# Designing an antibody Fv against ribosome hibernation promoting factor

This site on ribosome hibernation promoting factor poses a problem of mixed chemistry. A helix rich in lysines lies beside strands bearing glutamates, with exposed nonpolar side chains among them. A binder has to cover greasy surface while accommodating charges of both signs.

Target sequence: MQITIRGHHLSITPAIEENIRDRFTQMTKHIDQVNSMQVKLSKDHQLDKRSKKGSANHIAEAIVRLPGIELFAQASADDMYNAITKLTDKLKRQLDKHRKMQLDYQPMEILAT

Starting Fv: VH: EVKLVESEGGLVQPGSSMKFSCTASGFTFSRYDMAWVRQVPGKGLEWVANIDADTGEADYLDSLKSRFIISRDNAKNILYLQMSSLKSEDTATYYCARANYLGSMDYWGQGTTLTVSS VL: DIVMTQSQKFMSTSVGDRVSVTCKASQNIFFILAWYQQKPGQSPKALIYSASKRQSGVPDRFTGSGSGTDFTLTINNVQSEDLAYFCQQSVDLPYTFGGGTKLEIK

In silico complex, binder last:
């Protein structure tokens, strides 16, 4: 499994990297082939300078490429671990919905031909 | 063939309530997220609400969430939009739509017009 | 909110022409963009999802391109009908649409 992790305006700690790898591996454990995963973590520095409280300034985004399909999600939170959790939850929901739609699409197209 | 048919629209006074229904056919309704999108004549489209196929959880345009309720009946293949405390700015054509896995609307109903006039 | 801008509200063209409709997002939406067509008096019809993937039944004279913030719907062999085109992002709530571009056929 190929997971590329980048930080944009922040350093990726070993703890953050391990959290990402564990969660993405768990999310994809029942998938035969994952072509690539690209994860980008960032922090919005321009929101730092105000009386900003509870602001969702930690941003996590990912592109997951499977055979014939691309998933994308973005999430933000007041801490990076929560942002990563929201991110992986969104990606899992996309995957589940696509799989359900494929089942519906296949039977109807086959019958039409 | 996918079909989405909205219930008849109407003319109501400000402060009134109204409920639209949308009858779905030609696909397994319970597998698809559904949405309402509205259009003021001569203006752009505005997303109103989504409802999740699996959990039944709803998302709303923030300005509408206190007054609008999206719901679904998977046994009857019907999507609903309950609207309360209607205002003149709610005047629009309302479309029932089916969402794909990325949240794009892949099929649209014919639309139903709500007019809110004092 | 993510603002979707279609800077040309009207475009004049002729039957058979090649035309490009543009859409710009106020922030990165990656490839999570859809295009819709609307005929006068009718509901929108899906053309493109995921920036470049055609919906079933959509002819290949419609092509979508772009990523990030700048997107284009290219229409080859424009037909004789006045049509409006809208873009939409679904990367983050609220989902938002462009203001539309109407082709005026001469």
């Amino acid at each position: 499994m190929q997971i590329t992790i980048r930080g944009h305006h922040l350093s990726i700690t070993p703890a953050i990297e391990e959290n990402i790898r564990d969660r993405f591996t768990q999310m994809t454990k029942h998938i035969d082939q994952v072509n690539s995963m690209q994860v980008k973590l960032s922090k919005d520095h321009q929101l730092d300078k105000r009386s900003k409280k509870g602001s969702a300034n930690h941003i996590a985004e990912a592109i997951v490429r499977l055979p014939g399909i691309e998933l994308f999600a973005q999430a933000s939170a007041d801490d990076m671990y929560n942002a990563i959790t929201k991110l992986t939850d969104k990606l899992k929901r996309q995957l589940d919905k696509h799989r359900k739609m494929q089942l519906d699409y296949q039977p109807m197209e086959i019958l039409a031909t | 063939e996918v079909k989405l048919v909205e219930s008849e629209g109407g003319l109501v006074q400000p402060g009134s309530s109204m409920k639209f229904s949308c009858t779905a056919s030609g696909f397994t309704f319970s597998r698809y997220d559904m949405a309402w999108v509205r259009q003021v004549p001569g203006k752009g489209l505005e997303w109103v609400a989504n409802i999740d196929a699996d959990t039944g959880e709803a998302d709303y345009l923030d300005s509408l969430k206190s007054r609008f309720i999206i719901s679904r009946d998977n046994a009857k293949n019907i999507l609903y939009l309950q609207m309360s405390s209607l205002k003149s700015e709610d005047t629009a054509t309302y479309y029932c739509a089916r969402a794909n896995y990325l949240g794009s609307m892949d099929y649209w109903g014919q639309g139903t017009t709500l007019t809110v006039s004092s | 909110d993510i603002v979707m801008t279609q800077s040309q509200k009207f475009m004049s063209t002729s039957v058979g022409d090649r035309v490009s409709v543009t859409c710009k997002a106020s922030q990165n939406i990656f490839f999570i963009l859809a295009w819709y067509q609307q005929k006068p008096g009718q509901s929108p019809k899906a053309l493109i999802y995921s920036a470049s993937k055609r919906q079933s039944g959509v002819p290949d004279r419609f092509t979508g391109s772009g990523s990030g913030t700048d997107f284009t719907l290219t229409i080859n062999n424009v037909q004789s009908e006045d049509l409006a085109y809208f873009c939409q992002q679904s990367v983050d709530l609220p989902y938002t649409f462009g203001g539309g571009t109407k082709l005026e056929i001469k």

All structures and binding outcomes here are a model's predictions, not measurements. Binder residues carry H: for the heavy chain or L: for the light chain, and target residues have no prefix. Numbering is sequential along each chain and follows no antibody scheme.

At the start, CDR-H1 and CDR-H2 face the helix around K97, K100 and D104, the light chain covers I63 and F72 on the strands, and CDR-H3 reaches between them. Each trial mutates the best design so far, and only improvements are carried forward.

## 1. H:Y32F/L:F30Y

H:Y32 lies against M101 and D104 and hydrogen-bonds to D104, while L:F30 rests on E61, I63 and F72. From what the model says, removing the first ring's hydroxyl and adding one to the second likely enhances binding. Both mutations are carried forward.

The rings keep their neighbors, but H:F32 loses the hydrogen bond to D104 and L:Y30 gains one to E61. The new bond may outweigh the old, though neither mutation is tested alone.

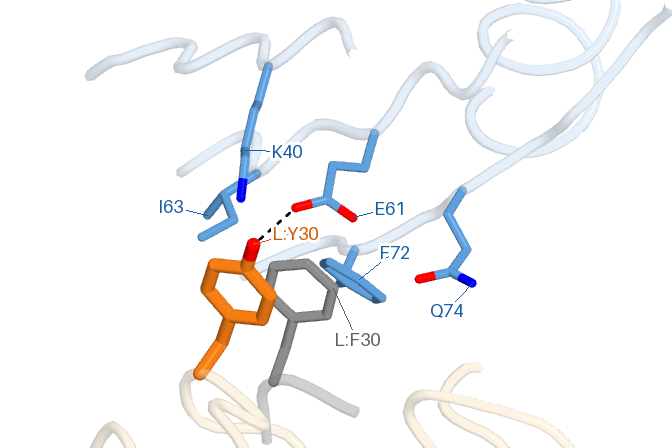
L:F30Y, with the old side chain in gray, the new one in orange, and target residues including E61, I63 and F72 in blue. The close-ups each come from a single predicted structure, whose polar contacts are dashed; a bond that most other predictions lack is treated as absent in the text.

## 2. L:F31Y/L:S56A

L:F31 sits against I63 and E70, while L:S56 has no stable contact with the target. In this variant, the predicted interaction is weakened.

The model cannot place the binder reliably, so contacts offer no explanation. One possibility is that a hydroxyl fits poorly beside nonpolar I63.

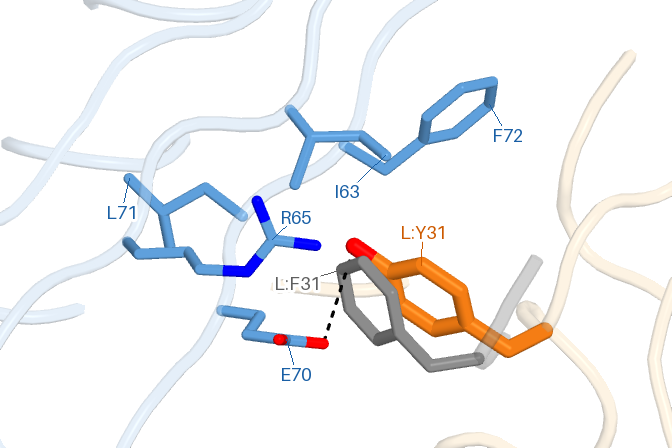
L:F31Y with target residues I63, E70 and F72.

## 3. H:Y107V/L:F31S

H:Y107 makes no lasting contact, and L:F31 covers I63 and E70. With both rings replaced by smaller side chains, modelled binding probably deteriorates.

L:S31 hydrogen-bonds to E70 but leaves I63. The binder shifts, gaining hydrogen bonds to H98 and the G68 backbone while losing those from H:T28 to D104. The new polar contacts seem a poor exchange for the lost packing and hold on the helix.

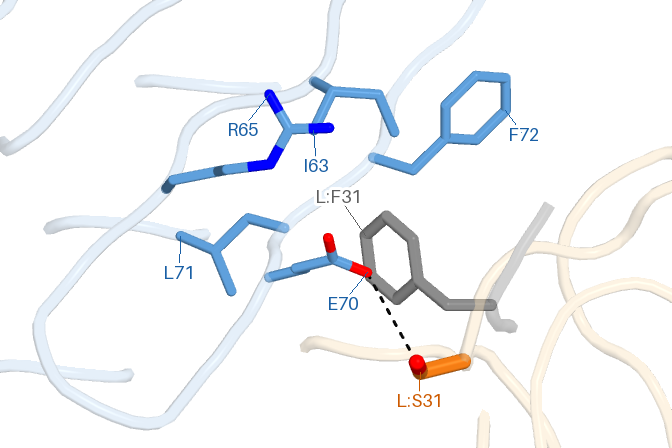
L:F31S with target residues I63, E70 and F72.

## 4. L:Y30L/L:F31L

These adjacent CDR-L1 rings together cover E61, I63, E70 and F72, with L:Y30 hydrogen-bonded to E61. From what the model says, changing both to leucine likely has little effect on binding.

The binder moves, putting L:L30 on I63 and E70, and L:L31 along G68 to E70 with a backbone hydrogen bond to E70. H:T28 again releases D104, while contacts form with G68, H98 and M101. Nonpolar bulk apparently can stand in for the rings, albeit in a different pose.

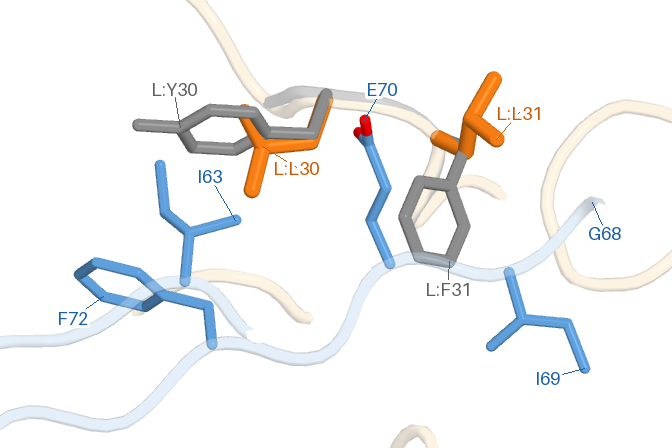
L:Y30L/L:F31L near I63, G68, I69 and E70, with the old binder laid onto the new pose.

## 5. H:T28A/H:Y101E

H:T28 hydrogen-bonds to D104 through both side chain and backbone. H:Y101, in CDR-H3, nestles among I69, L71, Q94 and H98, with hydrogen bonds to Q94 and the E70 backbone. In this variant, the computed interaction is weakened.

In a shifted pose, H:A28 keeps only its backbone bond. H:E101 stays in the groove and hydrogen-bonds to H98, but loses the tyrosine's bonds. Placing a charge against I69 and L71 is plausibly costly, though the missing threonine hydroxyl may contribute.

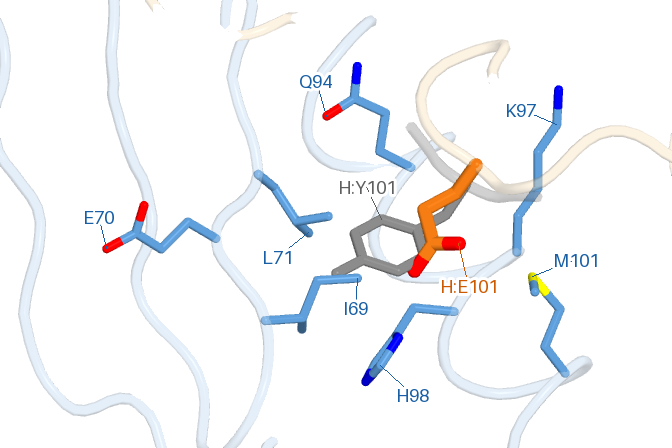
H:Y101E with target residues I69, L71, H98 and M101.

## 6. H:T55D/H:Y101A

H:T55, in CDR-H2, has no regular partner on the target, whereas H:Y101 spans the groove between strand and helix. For this variant, predicted binding deteriorates sharply.

No dependable pose emerges. Alanine is probably too small to fill the groove, although the added charge at H:55 cannot be ruled out as a cause.

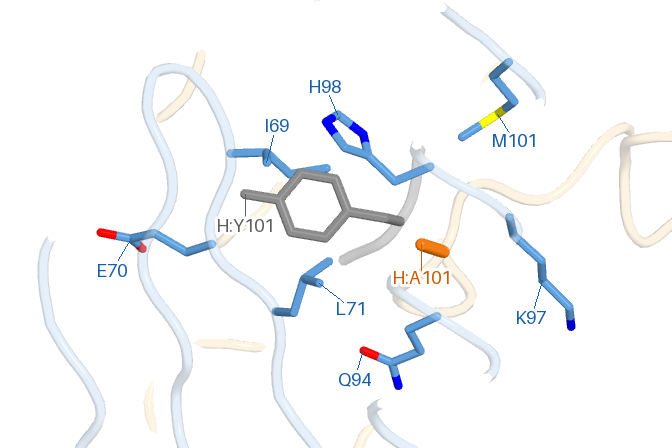
H:Y101A with target residues I69, L71, Q94 and H98.

## 7. H:N100D/H:D106G

In CDR-H3, H:N100 leans on M101 and H:D106 only grazes it. From what the model says, these mutations likely leave binding about the same.

Neither new residue holds a contact. As the pose adjusts, H:Y101 loses L71 and its bond to E70, and L:Y30 leaves I63. Meanwhile H:L102 reaches L71 and H:R31 reaches L103, which may offset the losses.

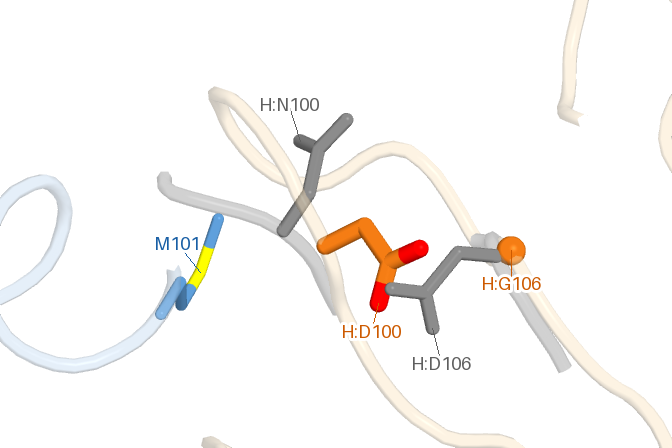
H:N100D/H:D106G with target residue M101.

## 8. H:F27L/H:Y101R

H:F27 just brushes D104, while H:Y101 contacts I69, E70, L71, Q94 and H98. In this variant, the modelled interaction is greatly weakened.

The binder's placement becomes uncertain. Acidic, small and basic replacements for H:Y101 have all accompanied losses, suggesting that the groove prefers a neutral aromatic ring, although each came with another mutation.

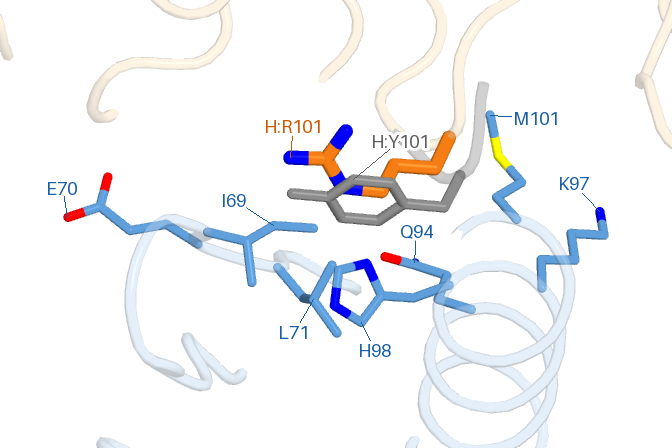
H:Y101R with target residues I69, L71, K97 and H98.

## 9. H:D54G/L:F31S

H:D54, in CDR-H2, forms a salt bridge with K100, and L:F31 lies over I63 and E70. For this variant, binding is expected to deteriorate greatly.

The model settles on no clear pose. The loss is larger than with L:F31S in trial 3, which hints that the K100 salt bridge matters or that glycine loosens its loop.

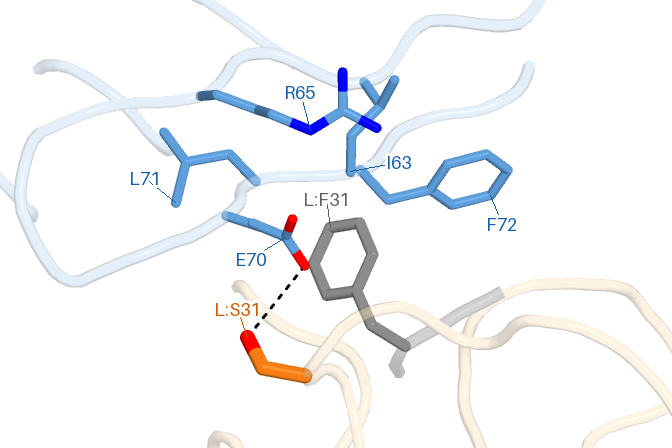
L:F31S with target residues I63, R65 and E70.

## 10. L:F31Y/L:D92I

L:F31 contacts I63 and E70, while L:D92, in CDR-L3, only skims Q74. From what the model says, this pair likely diminishes binding severely.

There is no trustworthy structure to interpret. The drop exceeds that with L:F31Y in trial 2, so replacing a peripheral charge with a greasy side chain may carry its own cost.

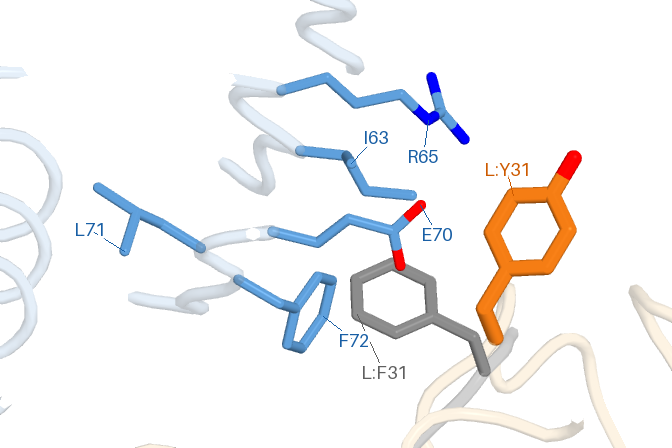
L:F31Y with target residues I63, R65 and E70.

## 11. H:L102T/H:Y107W

H:L102 lightly contacts E70, F72 and Q94, and H:Y107 has no consistent partner. In this variant, the predicted interaction is roughly preserved.

Neither new residue engages the target steadily. H:Y101 loses its hydrogen bond to the E70 backbone, and L:K53 gains one to the G68 backbone. Both mutated positions appear to tolerate some uncharged substitutes.

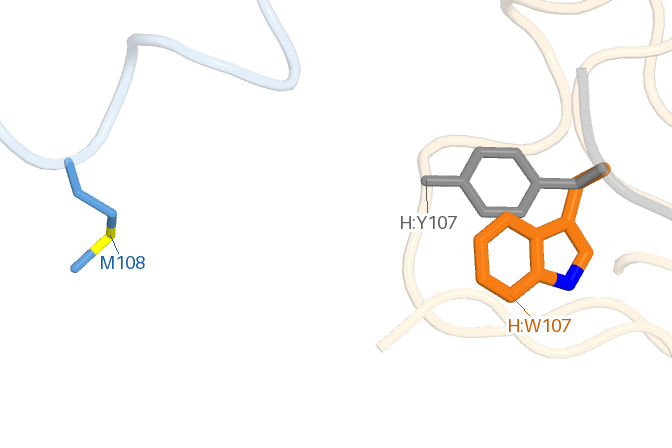
H:Y107W with target residue M108.

## 12. H:L102R

Arginine replaces the CDR-H3 leucine that sits just within reach of E70, F72 and Q94. For this variant, computed binding probably deteriorates.

The mutation is the only change, but no reliable pose shows why it hurts. Since threonine was tolerated, the likelier problem is fitting a long, charged side chain here, even with acidic E70 nearby.

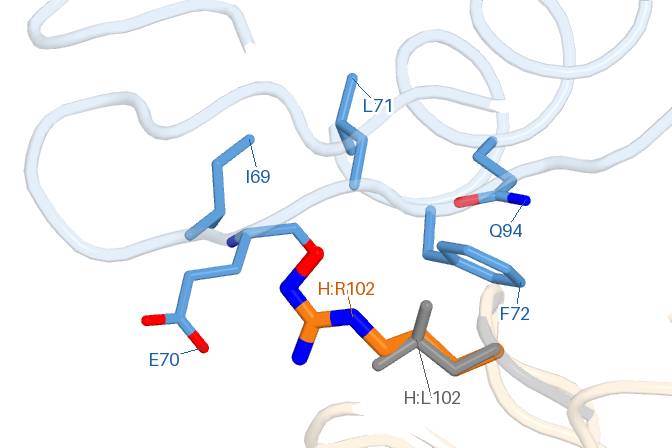
H:L102R with target residues E70, F72 and Q94.

## 13. H:F27W/H:Y107V

H:F27 is marginally in contact with D104, and H:Y107 has no stable contact. From what the model says, these mutations likely have no appreciable effect on binding.

The new residues remain just as peripheral, and H:R31 picks up L103. The tolerance of H:Y107V here points toward L:F31S as the source of the loss in trial 3.

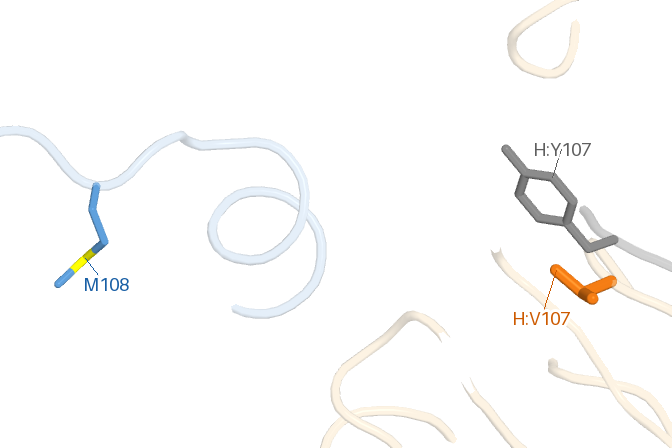
H:Y107V with target residue M108.

## 14. H:D52L/L:S50H

H:D52 forms a salt bridge with K97, and L:S50, in CDR-L2, grazes E70. In this variant, the modelled interaction is about as strong as before.

H:L52 scarcely reaches K97, and L:H50 stays at the edge of E70. The lost bridge may be affordable because H:D33 still pairs with K97. A new salt bridge from L:K53 to E70, along with packing at Q94 and L103, may also compensate.

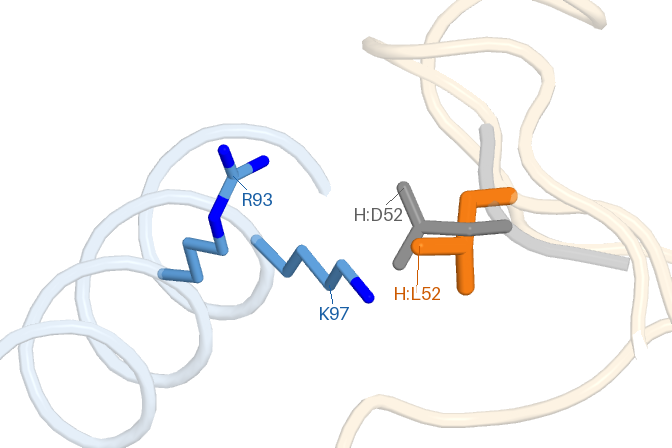
H:D52L with target residues R93 and K97.

## 15. H:R31Y

H:R31, in CDR-H1, lies along K100 and forms a salt bridge with D104. For this variant, predicted binding improves, and the mutation is carried forward.

H:Y31 rests against both K100 and D104. The gain comes despite the lost salt bridge, reduced packing of L:Y30 on E61, and H:D54 approaching the like charge of D96. A plausible reason is that a neutral ring covers the lysine's aliphatic stem without the repulsion that arginine brings.

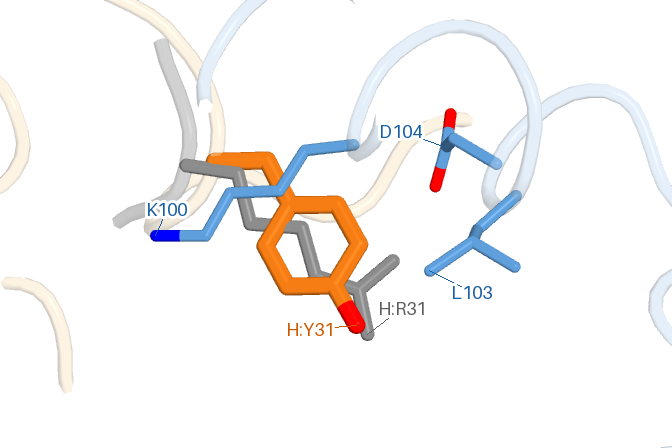
H:R31Y with target residues K100, L103 and D104.

## 16. L:Y30K/L:S50D

L:Y30 hydrogen-bonds to E61 and covers I63 and F72, while L:S50 brushes E70. From what the model says, this pair likely makes little difference to binding.

L:K30 forms a salt bridge with E61 and retains F72, and L:D50 remains marginal. Both L:K30 and L:F31 are now off I63, though packing is gained at L71 and Q94. The charge pair may roughly repay the loss of the ring.

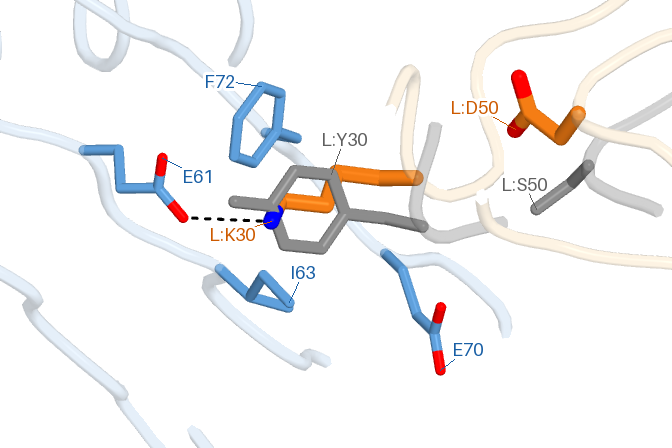
L:Y30K/L:S50D with target residues E61, I63, E70 and F72.

## 17. H:F32Y/H:N100R

H:F32, which reverts here to its starting tyrosine, contacts M101 and D104, and H:N100 rests on M101. In this variant, the computed interaction is strengthened, and both mutations are carried forward.

H:Y32 regains its hydrogen bond to D104, while H:R100 hardly reaches M101. The pose shifts, bringing H:Y101 against Q94 and H:L102 against F72. The restored bond and the reseated CDR-H3 could each help, so the credit cannot be divided.

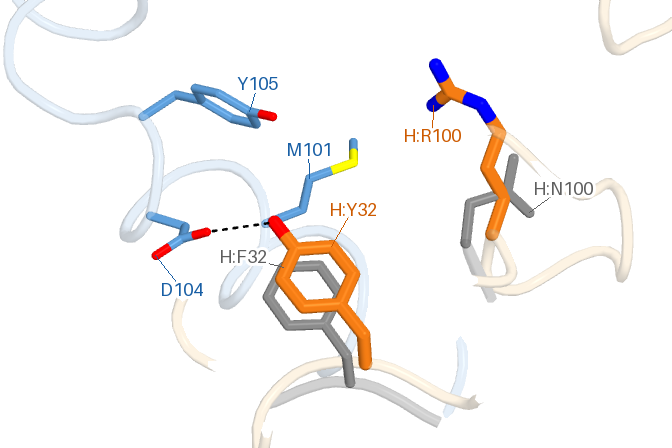
H:F32Y/H:N100R with target residues M101, D104 and Y105.

## 18. H:D33S/L:K53N

H:D33 lies against K97 and forms a salt bridge with it, while L:K53 only skirts G68 and I69. For this variant, predicted binding deteriorates sharply.

H:S33 keeps just a glancing contact with K97, and L:N53 hydrogen-bonds to E70. Losing the closely packed charge pair is the likeliest cause, though removing a positive charge near E70 may add to it.

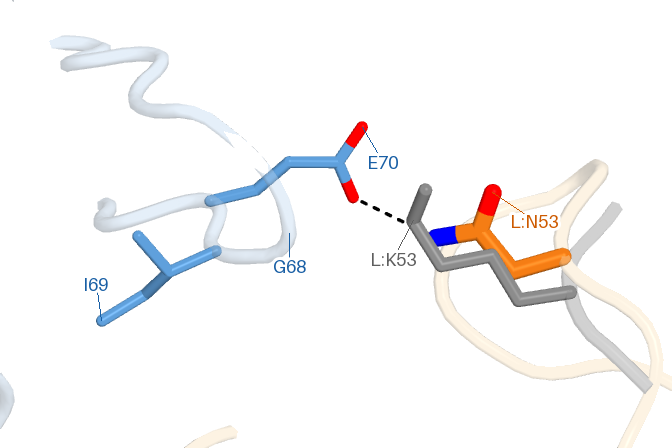
L:K53N with target residues G68, I69 and E70.

## The final design

The best design overall comes from trial 17 and is predicted to bind far better than the start, with a confidently modelled interface. Its net mutations are H:R31Y/H:N100R/L:F30Y.

Final Fv: VH: EVKLVESEGGLVQPGSSMKFSCTASGFTFSYYDMAWVRQVPGKGLEWVANIDADTGEADYLDSLKSRFIISRDNAKNILYLQMSSLKSEDTATYYCARARYLGSMDYWGQGTTLTVSS VL: DIVMTQSQKFMSTSVGDRVSVTCKASQNIYFILAWYQQKPGQSPKALIYSASKRQSGVPDRFTGSGSGTDFTLTINNVQSEDLAYFCQQSVDLPYTFGGGTKLEIK

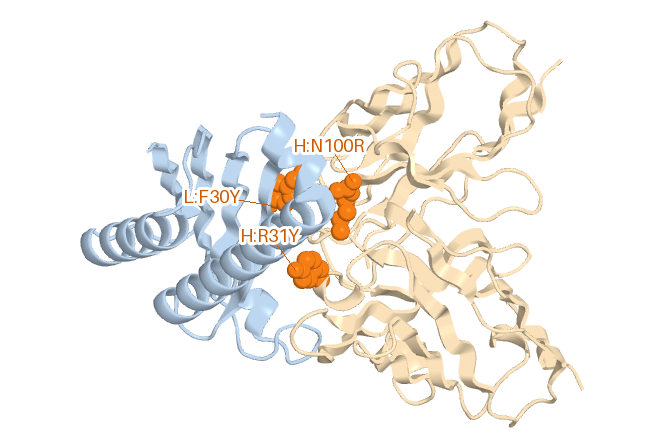
The whole final complex, with the target in pale blue, the binder in pale orange, and side chains that differ from the start as orange spheres.

## What this target wants from a binder

At the center, the predictions favor tyrosine at H:101, joining the strand at E70 and L71 to the helix at Q94, K97 and H98. Beside it, H:102 does better with leucine or threonine than with arginine.

Along the helix, they favor aspartates at H:33 and H:54 to pair with K97 and K100, while H:D52 looks more replaceable. Tyrosine at H:31, over K100 and D104, is the only gain traced to a single mutation. H:T28 and H:Y32 supply hydrogen bonds to D104, and H:R100 accompanies a gain without a clear contact of its own.

On the strands, they favor a nonpolar side chain such as phenylalanine at L:31. At L:30, tyrosine both covers F72 and bonds to E61, and lysine appears able to do similar work.

The predictions argue against small or charged residues at H:101, serine or tyrosine at L:31, and removing the acids at H:33 and H:54, although these warnings all rest on paired mutations. A new hydrogen bond is no guarantee of better predicted binding when it costs close packing.